Client: The target is a DUF930 domain-containing protein from Hyphomicrobiales.

Target sequence: MLKLSPETRLEQRCDARAMGAVGREHKGYKPDEFVAYAFADPVIRGSQIKAPGGAIRSGGKWYRLSYVCETSPDGLDVKSFAYQLGTEVPRSEWDEHYLVPR

Starting nanobody: EVQLVESGGGVVQPGGSLRLSCAASGFRLEWYVMYWYRQAAGIERELIASIELLGDTNYVDSVKGRFTISRDNSENTMYLQMNSLRAEDTGLYYCAKSNTTSSIEGEPVDEDDLVWGQGTLVTVSS

This is the structural model for those sequences.
């Protein structure tokens, strides 16, 4: 972690926060993977990342997820986090969006 | 210490325009779904527009194409541009803030969990 660039640390922390938040806040979700760029590239500006086209895997299924996240300048501590959990991604769309079953 | 202060209401003729502002303090509005509601005399408040975390906007059919919701994160202010105003647009306009930083697409708004401004009056009359 400390050997990664601040931007890489920021994204990894925010993606991990997304999985944790969904798992805590939505019964039956046990997230195990997040792809921040599935439907659109995330945008990083300073210590803030916006992921408008993410996807989260839970229970062998993928769901759309968008988030906004802000960390400390070193990328280690999440200071603010907000997300919207969207609809399930149809299996026929997984390959074109880099979504794997496992 | 969380406050929403609406402004920009007034009296306007049919076909005219107004721009409402919602100045936020005590929080950063970019972290919450933000809403505009209106209330005509004798009617319950109705949701008319929303802006989501990443800028997606939604409108009820009666204002679609005439009203535009937007925000300026650097000024911590949300706006409602109202064009082609009609007599039935008369009412008290409120901005509102969601009380959570999470949402599920397609779920109805729980209005009991919103933080409300005081309202600004819009009167459309000839």
């Amino acid at each position: 972690m400390l050997k990664l660039s601040p931007e890489t640390r920021l994204e990894q922390r925010c993606d991990a926060r997304a999985m944790g938040a969904v798992g805590r806040e939505h019964k039956g979700y046990k997230p195990d993977e997040f792809v921040a760029y599935a439907f659109a590239d995330p945008v990083i500006r300073g210590s803030q990342i916006k992921a408008p086209g993410g996807a989260i895997r839970s229970g062998g299924k993928w769901y759309r997820l968008s988030y906004v996240c802000e960390t400390s300048p070193d990328g280690l501590d999440v200071k603010s986090f907000a997300y919207q959990l969207g609809t399930e991604v149809p299996r026929s769309e997984w390959d074109e969006h880099y979504l794997v079953p496992r | 210490e969380v406050q929403l202060v609406e402004s920009g209401g007034g009296v306007v003729q049919p076909g005219g325009s107004l721009r409402l502002s919602c100045a936020a303090s005590g929080f950063r509005l970019e972290w919450y779904v933000m809403y505009w509601y209106r209330q005509a005399a004798g009617i319950e408040r109705e949701l008319i527009a929303s802006i989501e975390l990443l800028g997606d906007t939604n409108y009820v059919d009666s204002v679609k194409g005439r009203f535009t919701i937007s925000r300026d994160n650097s000024e911590n202010t949300m706006y409602l541009q109202m064009n082609s105003l009609r007599a039935e647009d008369t009412g008290l306009y409120y901005c509102a803030k969601s009380n959570t930083t999470s949402s599920i697409e397609g779920e109805p708004v729980d209005e009991d969990d919103l933080v409300w401004g005081q309202g600004t009056l819009v009167t459309v009359s000839s």

Consultant: All structures and binding changes discussed here are a computational model's predictions, not experimental observations.

Client: What does L53→I do in the binder's CDR2?

Consultant: Predicted affinity rises, and this variant becomes the running best. Both side chains rest against target A82 and Y83, so the contacts don't explain the gain, though beta-branched isoleucine may fit that strand better.

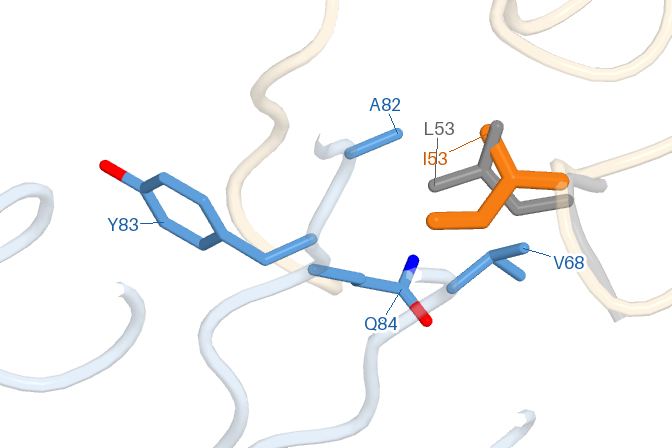
L53→I beside target A82 and Y83, with the old side chain gray, the new one orange and target residues blue. Dashes in these pictures mark polar contacts in a single prediction; only those that persist from model to model count as bonds in the text.

Client: And W31→A in CDR1?

Consultant: Predicted binding is greatly reduced, so W31 stays. Tryptophan covers target V68, C69, E70, S80, F81 and A82, whereas the alanine variant has no reliable bound arrangement. A methyl group probably cannot replace a ring spanning neighbouring strands.

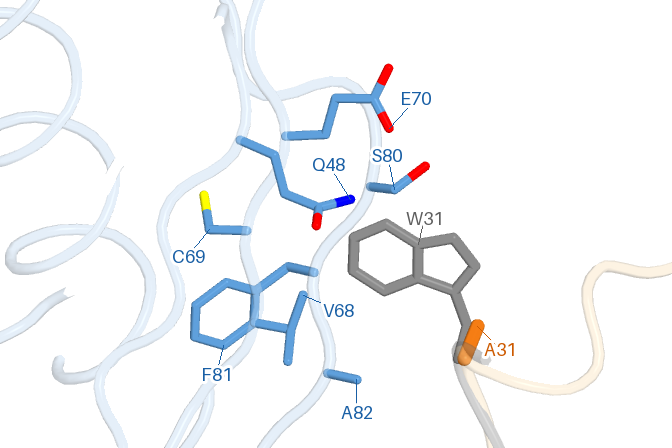
W31→A laid onto the earlier pose, near target V68 to E70 and S80 to A82.

Client: What about S103→T with E105→M in CDR3?

Consultant: The predicted effect is negative, and neither is kept. Backbone hydrogen bonds to target Y83 and L85 persist, while binder residue 105 shifts its packing from target Q84 to G86. That shift may hurt, but either substitution could be responsible.

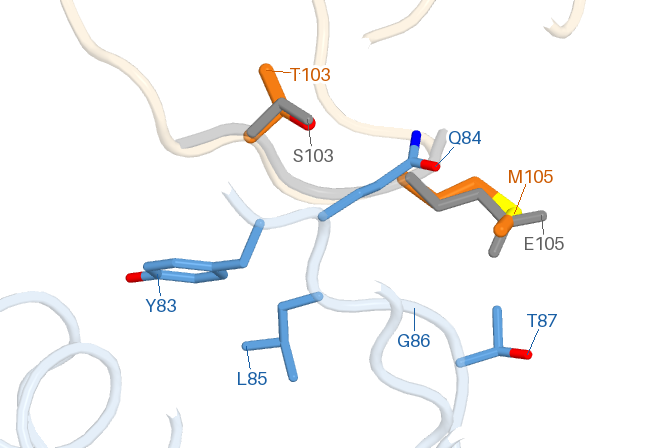
S103→T and E105→M alongside target Y83 to T87.

Client: How does I53→M fare with T101→L in CDR3?

Consultant: Predicted affinity falls sharply, and both are dropped. Binder I53 lies against target A82 and Y83, while binder T101 touches A82 and hydrogen-bonds to the target backbone at F81 and Y83. The variant cannot be placed confidently, perhaps because both substitutions disturb the same patch.

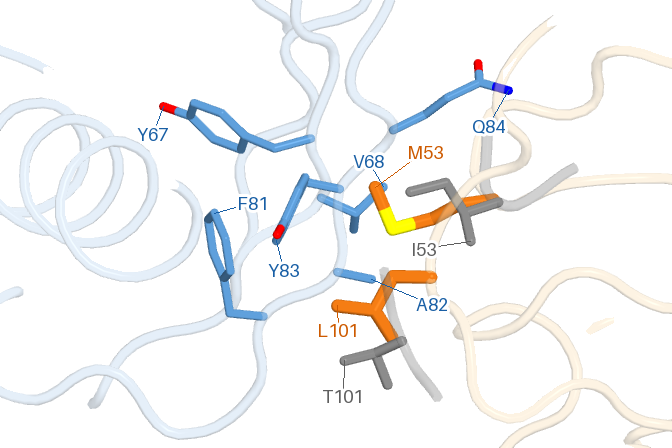
I53→M and T101→L laid onto the earlier pose, near target F81, A82 and Y83.

Client: What happens with L54→F in CDR2 plus S103→Y?

Consultant: The pair is predicted to weaken binding greatly and is discarded. In the running best, L54 nestles among target K50, P52, S66 and V68, and S103 pairs with the target backbone. No dependable complex emerges afterwards. Crowding by a new ring is plausible, but this variant cannot say which.

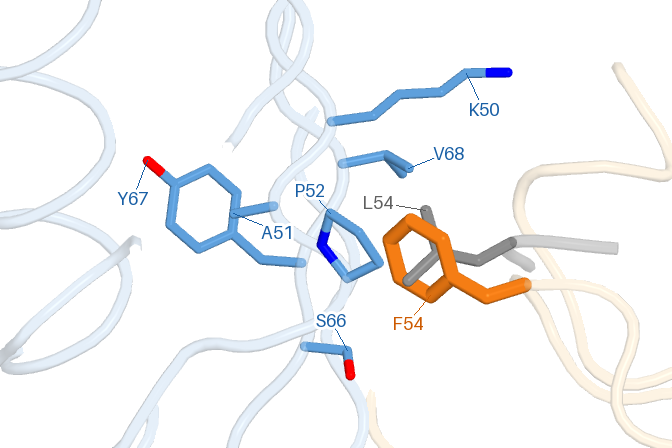
L54→F among target K50, P52, S66 and V68.

Client: And S103→L alone?

Consultant: The predicted effect is strongly negative, so S103 remains. Leucine preserves the backbone bonds to target Y83 and L85, and both it and binder E52 gain contact with target Q84. These contacts leave the loss unexplained.

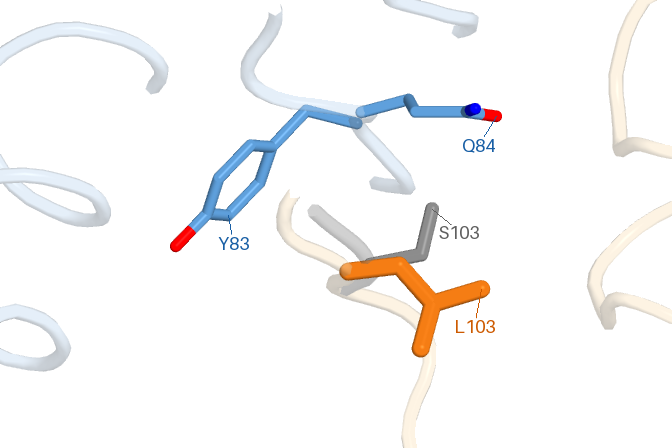
S103→L beside target Y83 and Q84.

Client: What does I53→W do?

Consultant: Predicted affinity falls steeply, and isoleucine stays. Its fit against target A82 and Y83 gives way to an uncertain placement of the binder, suggesting that the large indole is hard to accommodate.

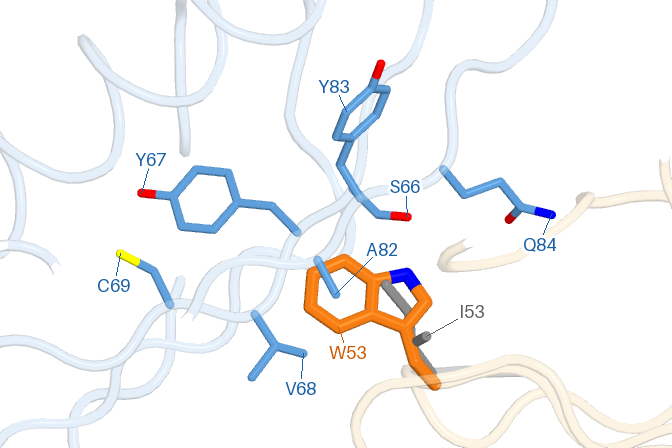
I53→W laid onto the earlier pose, near target V68, A82 and Y83.

Client: How about W31→F?

Consultant: Predicted binding is improved, and F31 joins the running best. Phenylalanine retains target V68, S80, F81 and A82 but gives up C69 and E70. Binder I53 now reaches target V68, while binder framework R71 approaches target K50, a potentially unfavorable meeting of positive charges. The smaller ring may let neighbouring residues settle closer while preserving aromatic packing.

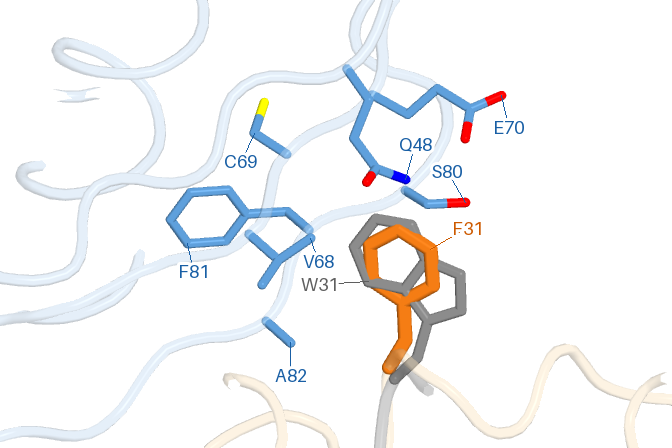
W31→F against target V68 to E70 and S80 to A82.

Client: With F31 in place, what does I53→W do?

Consultant: It is again predicted to weaken binding greatly, so I53 stays. This time tryptophan has a modelled position, keeping isoleucine's contacts with target V68, A82 and Y83 and adding Q84. Shape seems to matter more here than touching extra surface.

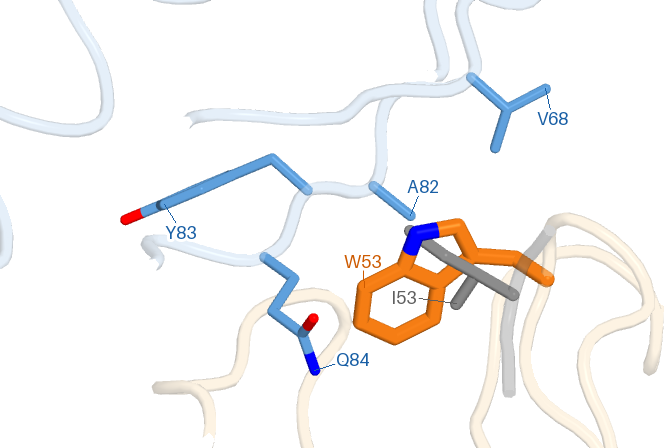
I53→W beside target V68, A82, Y83 and Q84.

Client: And L54→V?

Consultant: Predicted binding is essentially unchanged, and the running best keeps L54. The shorter valine holds target P52 and S66 but loses K50, while binder I53 picks up target Y67. These changes may offset each other.

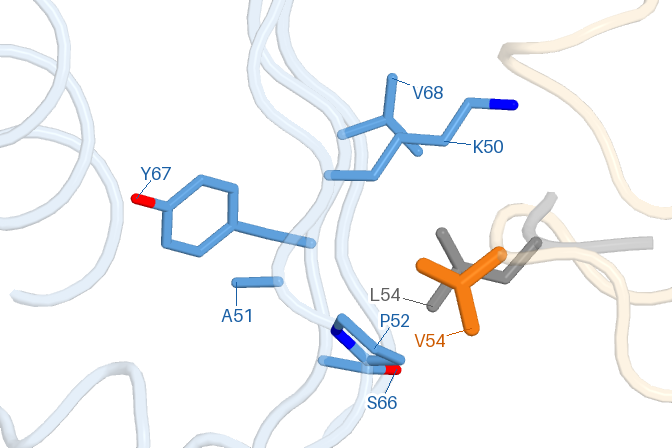
L54→V near target K50, P52, S66 and Y67.

Client: What about V33→N in CDR1 with I104→V in CDR3?

Consultant: Predicted affinity rises, and both are carried forward. Binder residue 33 has no stable target contact before or after. Binder I104 leans on target H26, whereas valine only grazes H26 and L85. The contacts offer no clear reason for the gain, and neither substitution can take sole credit.

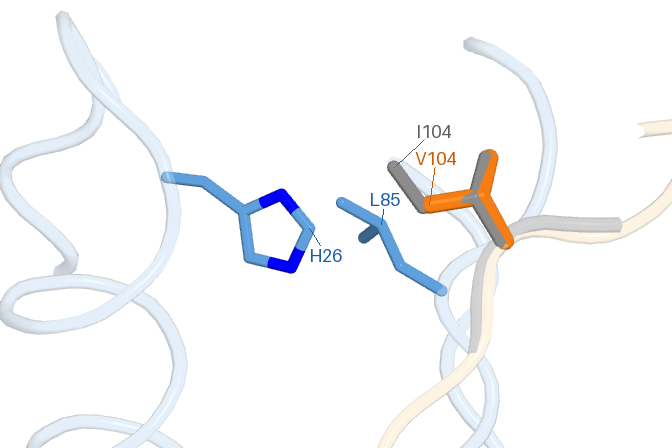
I104→V near target H26 and L85.

Client: How does R28→S in CDR1 fare with E52→M in CDR2?

Consultant: Predicted binding is severely reduced, and neither is retained. Binder R28 forms a salt bridge with target E70, while binder E52 merely brushes target Q84. The variant has no convincing docked position. Losing the charge pair is the likelier cause, though methionine may contribute.

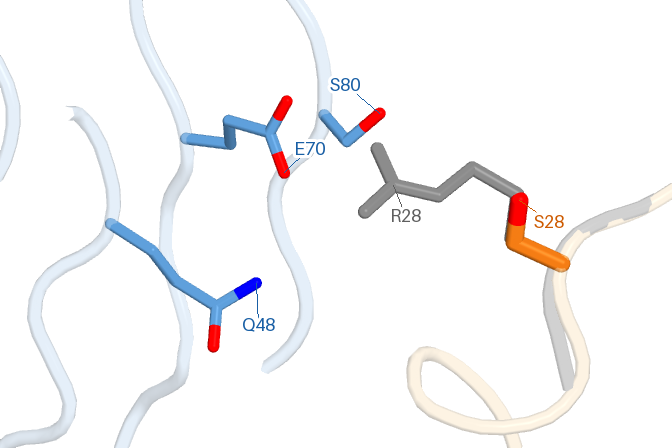
R28→S laid onto the earlier pose, near target Q48, E70 and S80.

Client: And R28→D with L54→I?

Consultant: The predicted effect is strongly negative, so the running best stands. The binder's placement becomes unreliable. Aspartate would replace the salt bridge with a negative charge near target E70, and isoleucine could disturb leucine's fit against target K50, P52, S66 and Y67. Charge is a plausible explanation, but it is not isolated.

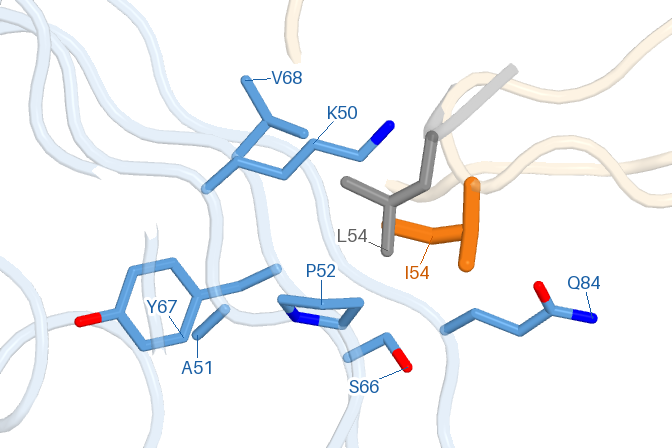
L54→I among target K50, P52, S66 and Y67.

Client: What happens with F31→L plus S102→L in CDR3?

Consultant: Predicted affinity falls a long way, and both are rejected. The pair removes the ring lying on target V68 and S80 to A82, along with the serine that hydrogen-bonds to target E25 and touches Y83. Either loss could explain why no trustworthy complex results.

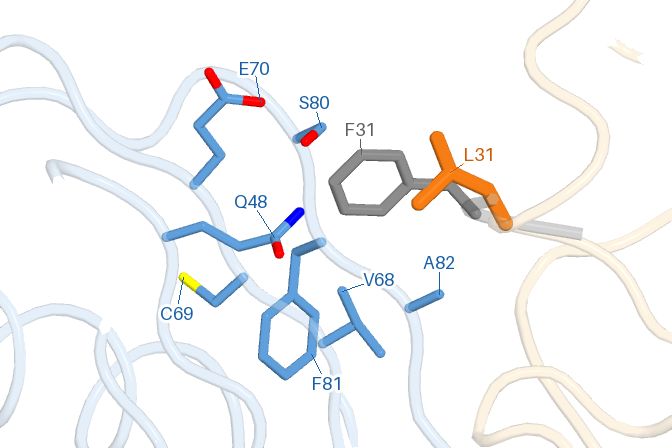
F31→L near target V68, S80, F81 and A82.

Client: What about T101→L alone?

Consultant: Predicted binding is reduced, so T101 stays. Leucine keeps the contact with target A82 and the backbone bond to Y83 but, lacking a hydroxyl, loses the hydrogen bond to the target's F81 backbone. That loss or the added bulk may account for the result.

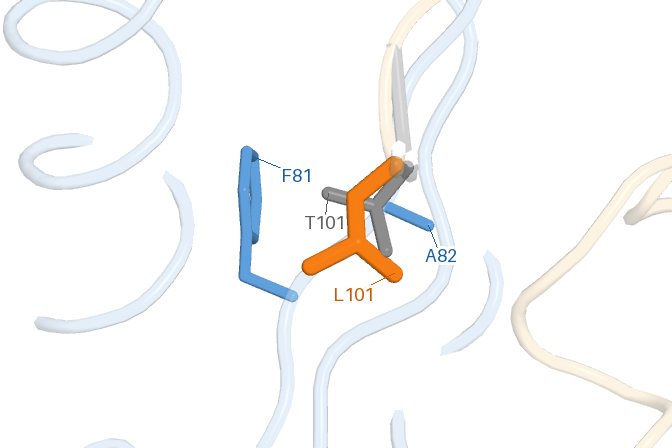
T101→L beside target F81 and A82.

Client: How does S98→A fare with S103→Y, both in CDR3?

Consultant: The pair is predicted to strengthen binding and enters the running best. Binder residue 98 makes no lasting target contact either way. Y103 keeps the backbone bonds to target Y83 and L85 and adds packing against Q84, while binder F31 gains target C69. Leucine at 103 also reaches Q84 yet fares badly, so that contact alone is no explanation, and A98 may contribute. Still, the earlier loss with L54→F evidently does not rule out Y103.

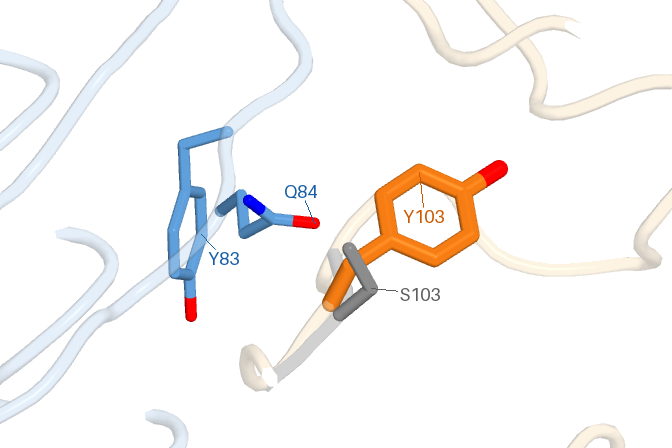
S103→Y beside target Y83 and Q84.

Client: And F31→S with S102→Y?

Consultant: Predicted affinity falls sharply, and neither is kept. Binder S31 only skims target A82, abandoning the ring's broad contact. Binder Y102 touches target E25 and Y83 but loses the hydrogen bond to E25. Target V68 now meets binder L54 instead of I53, and binder E105 loses target G86. Both the missing ring and the missing bond may matter.

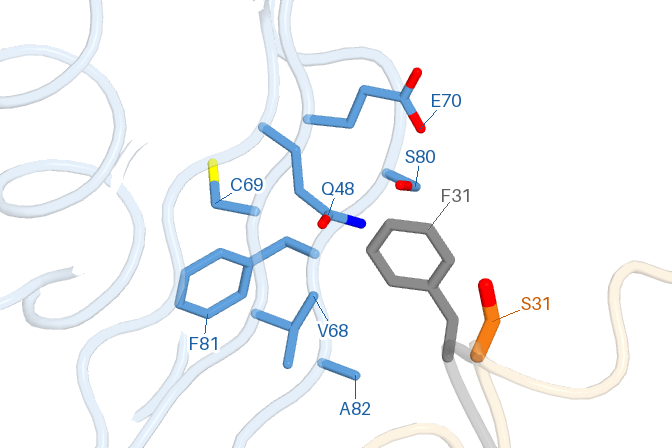
F31→S near target V68, C69, S80, F81 and A82.

Client: Which design is best overall?

Consultant: The one carrying W31→F, V33→N, L53→I, S98→A, S103→Y and I104→V. Its predicted binding is greatly improved over the start, and its interface is modelled with confidence.

Final sequence: EVQLVESGGGVVQPGGSLRLSCAASGFRLEFYNMYWYRQAAGIERELIASIEILGDTNYVDSVKGRFTISRDNSENTMYLQMNSLRAEDTGLYYCAKANTTSYVEGEPVDEDDLVWGQGTLVTVSS

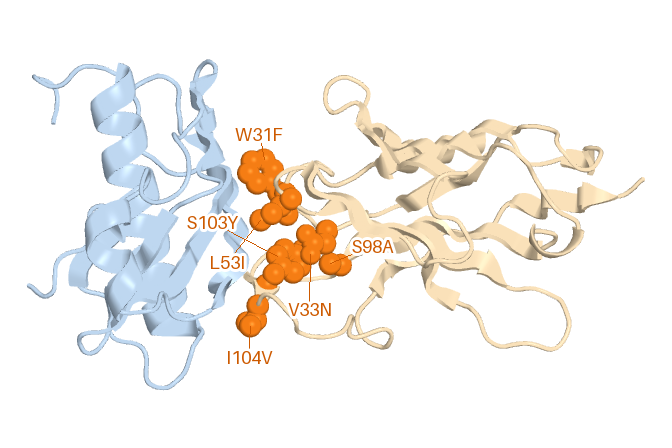
The whole final complex, with the target pale blue, the binder pale orange and side chains that differ from the start as orange spheres.

Client: What does this target want from a binder?

Consultant: The predictions favor well-fitted hydrophobic side chains on the target strands around V68 and A82. That means an aromatic ring at binder position 31, preferably phenylalanine, isoleucine at 53, and leucine or valine at 54, beside target P52 and S66.

They also favor a CDR3 whose backbone at 101, 103 and 105 pairs with target Y83 and L85. Threonine is preferred to leucine at 101, although its bond to target F81 is absent from the final model. Tyrosine suits 103 in company with A98, and binder E105 lies against target Q84 and G86. The best design also has polar links from binder R28 to target E70, binder E30 to target Q48 and binder S102 to target E25, though no variant tests these individually.

The predictions argue against alanine at binder position 31, tryptophan at 53 and leucine at 101 or 103. Less directly, paired substitutions warn against removing the positive charge at 28 or putting a bulky residue at 102.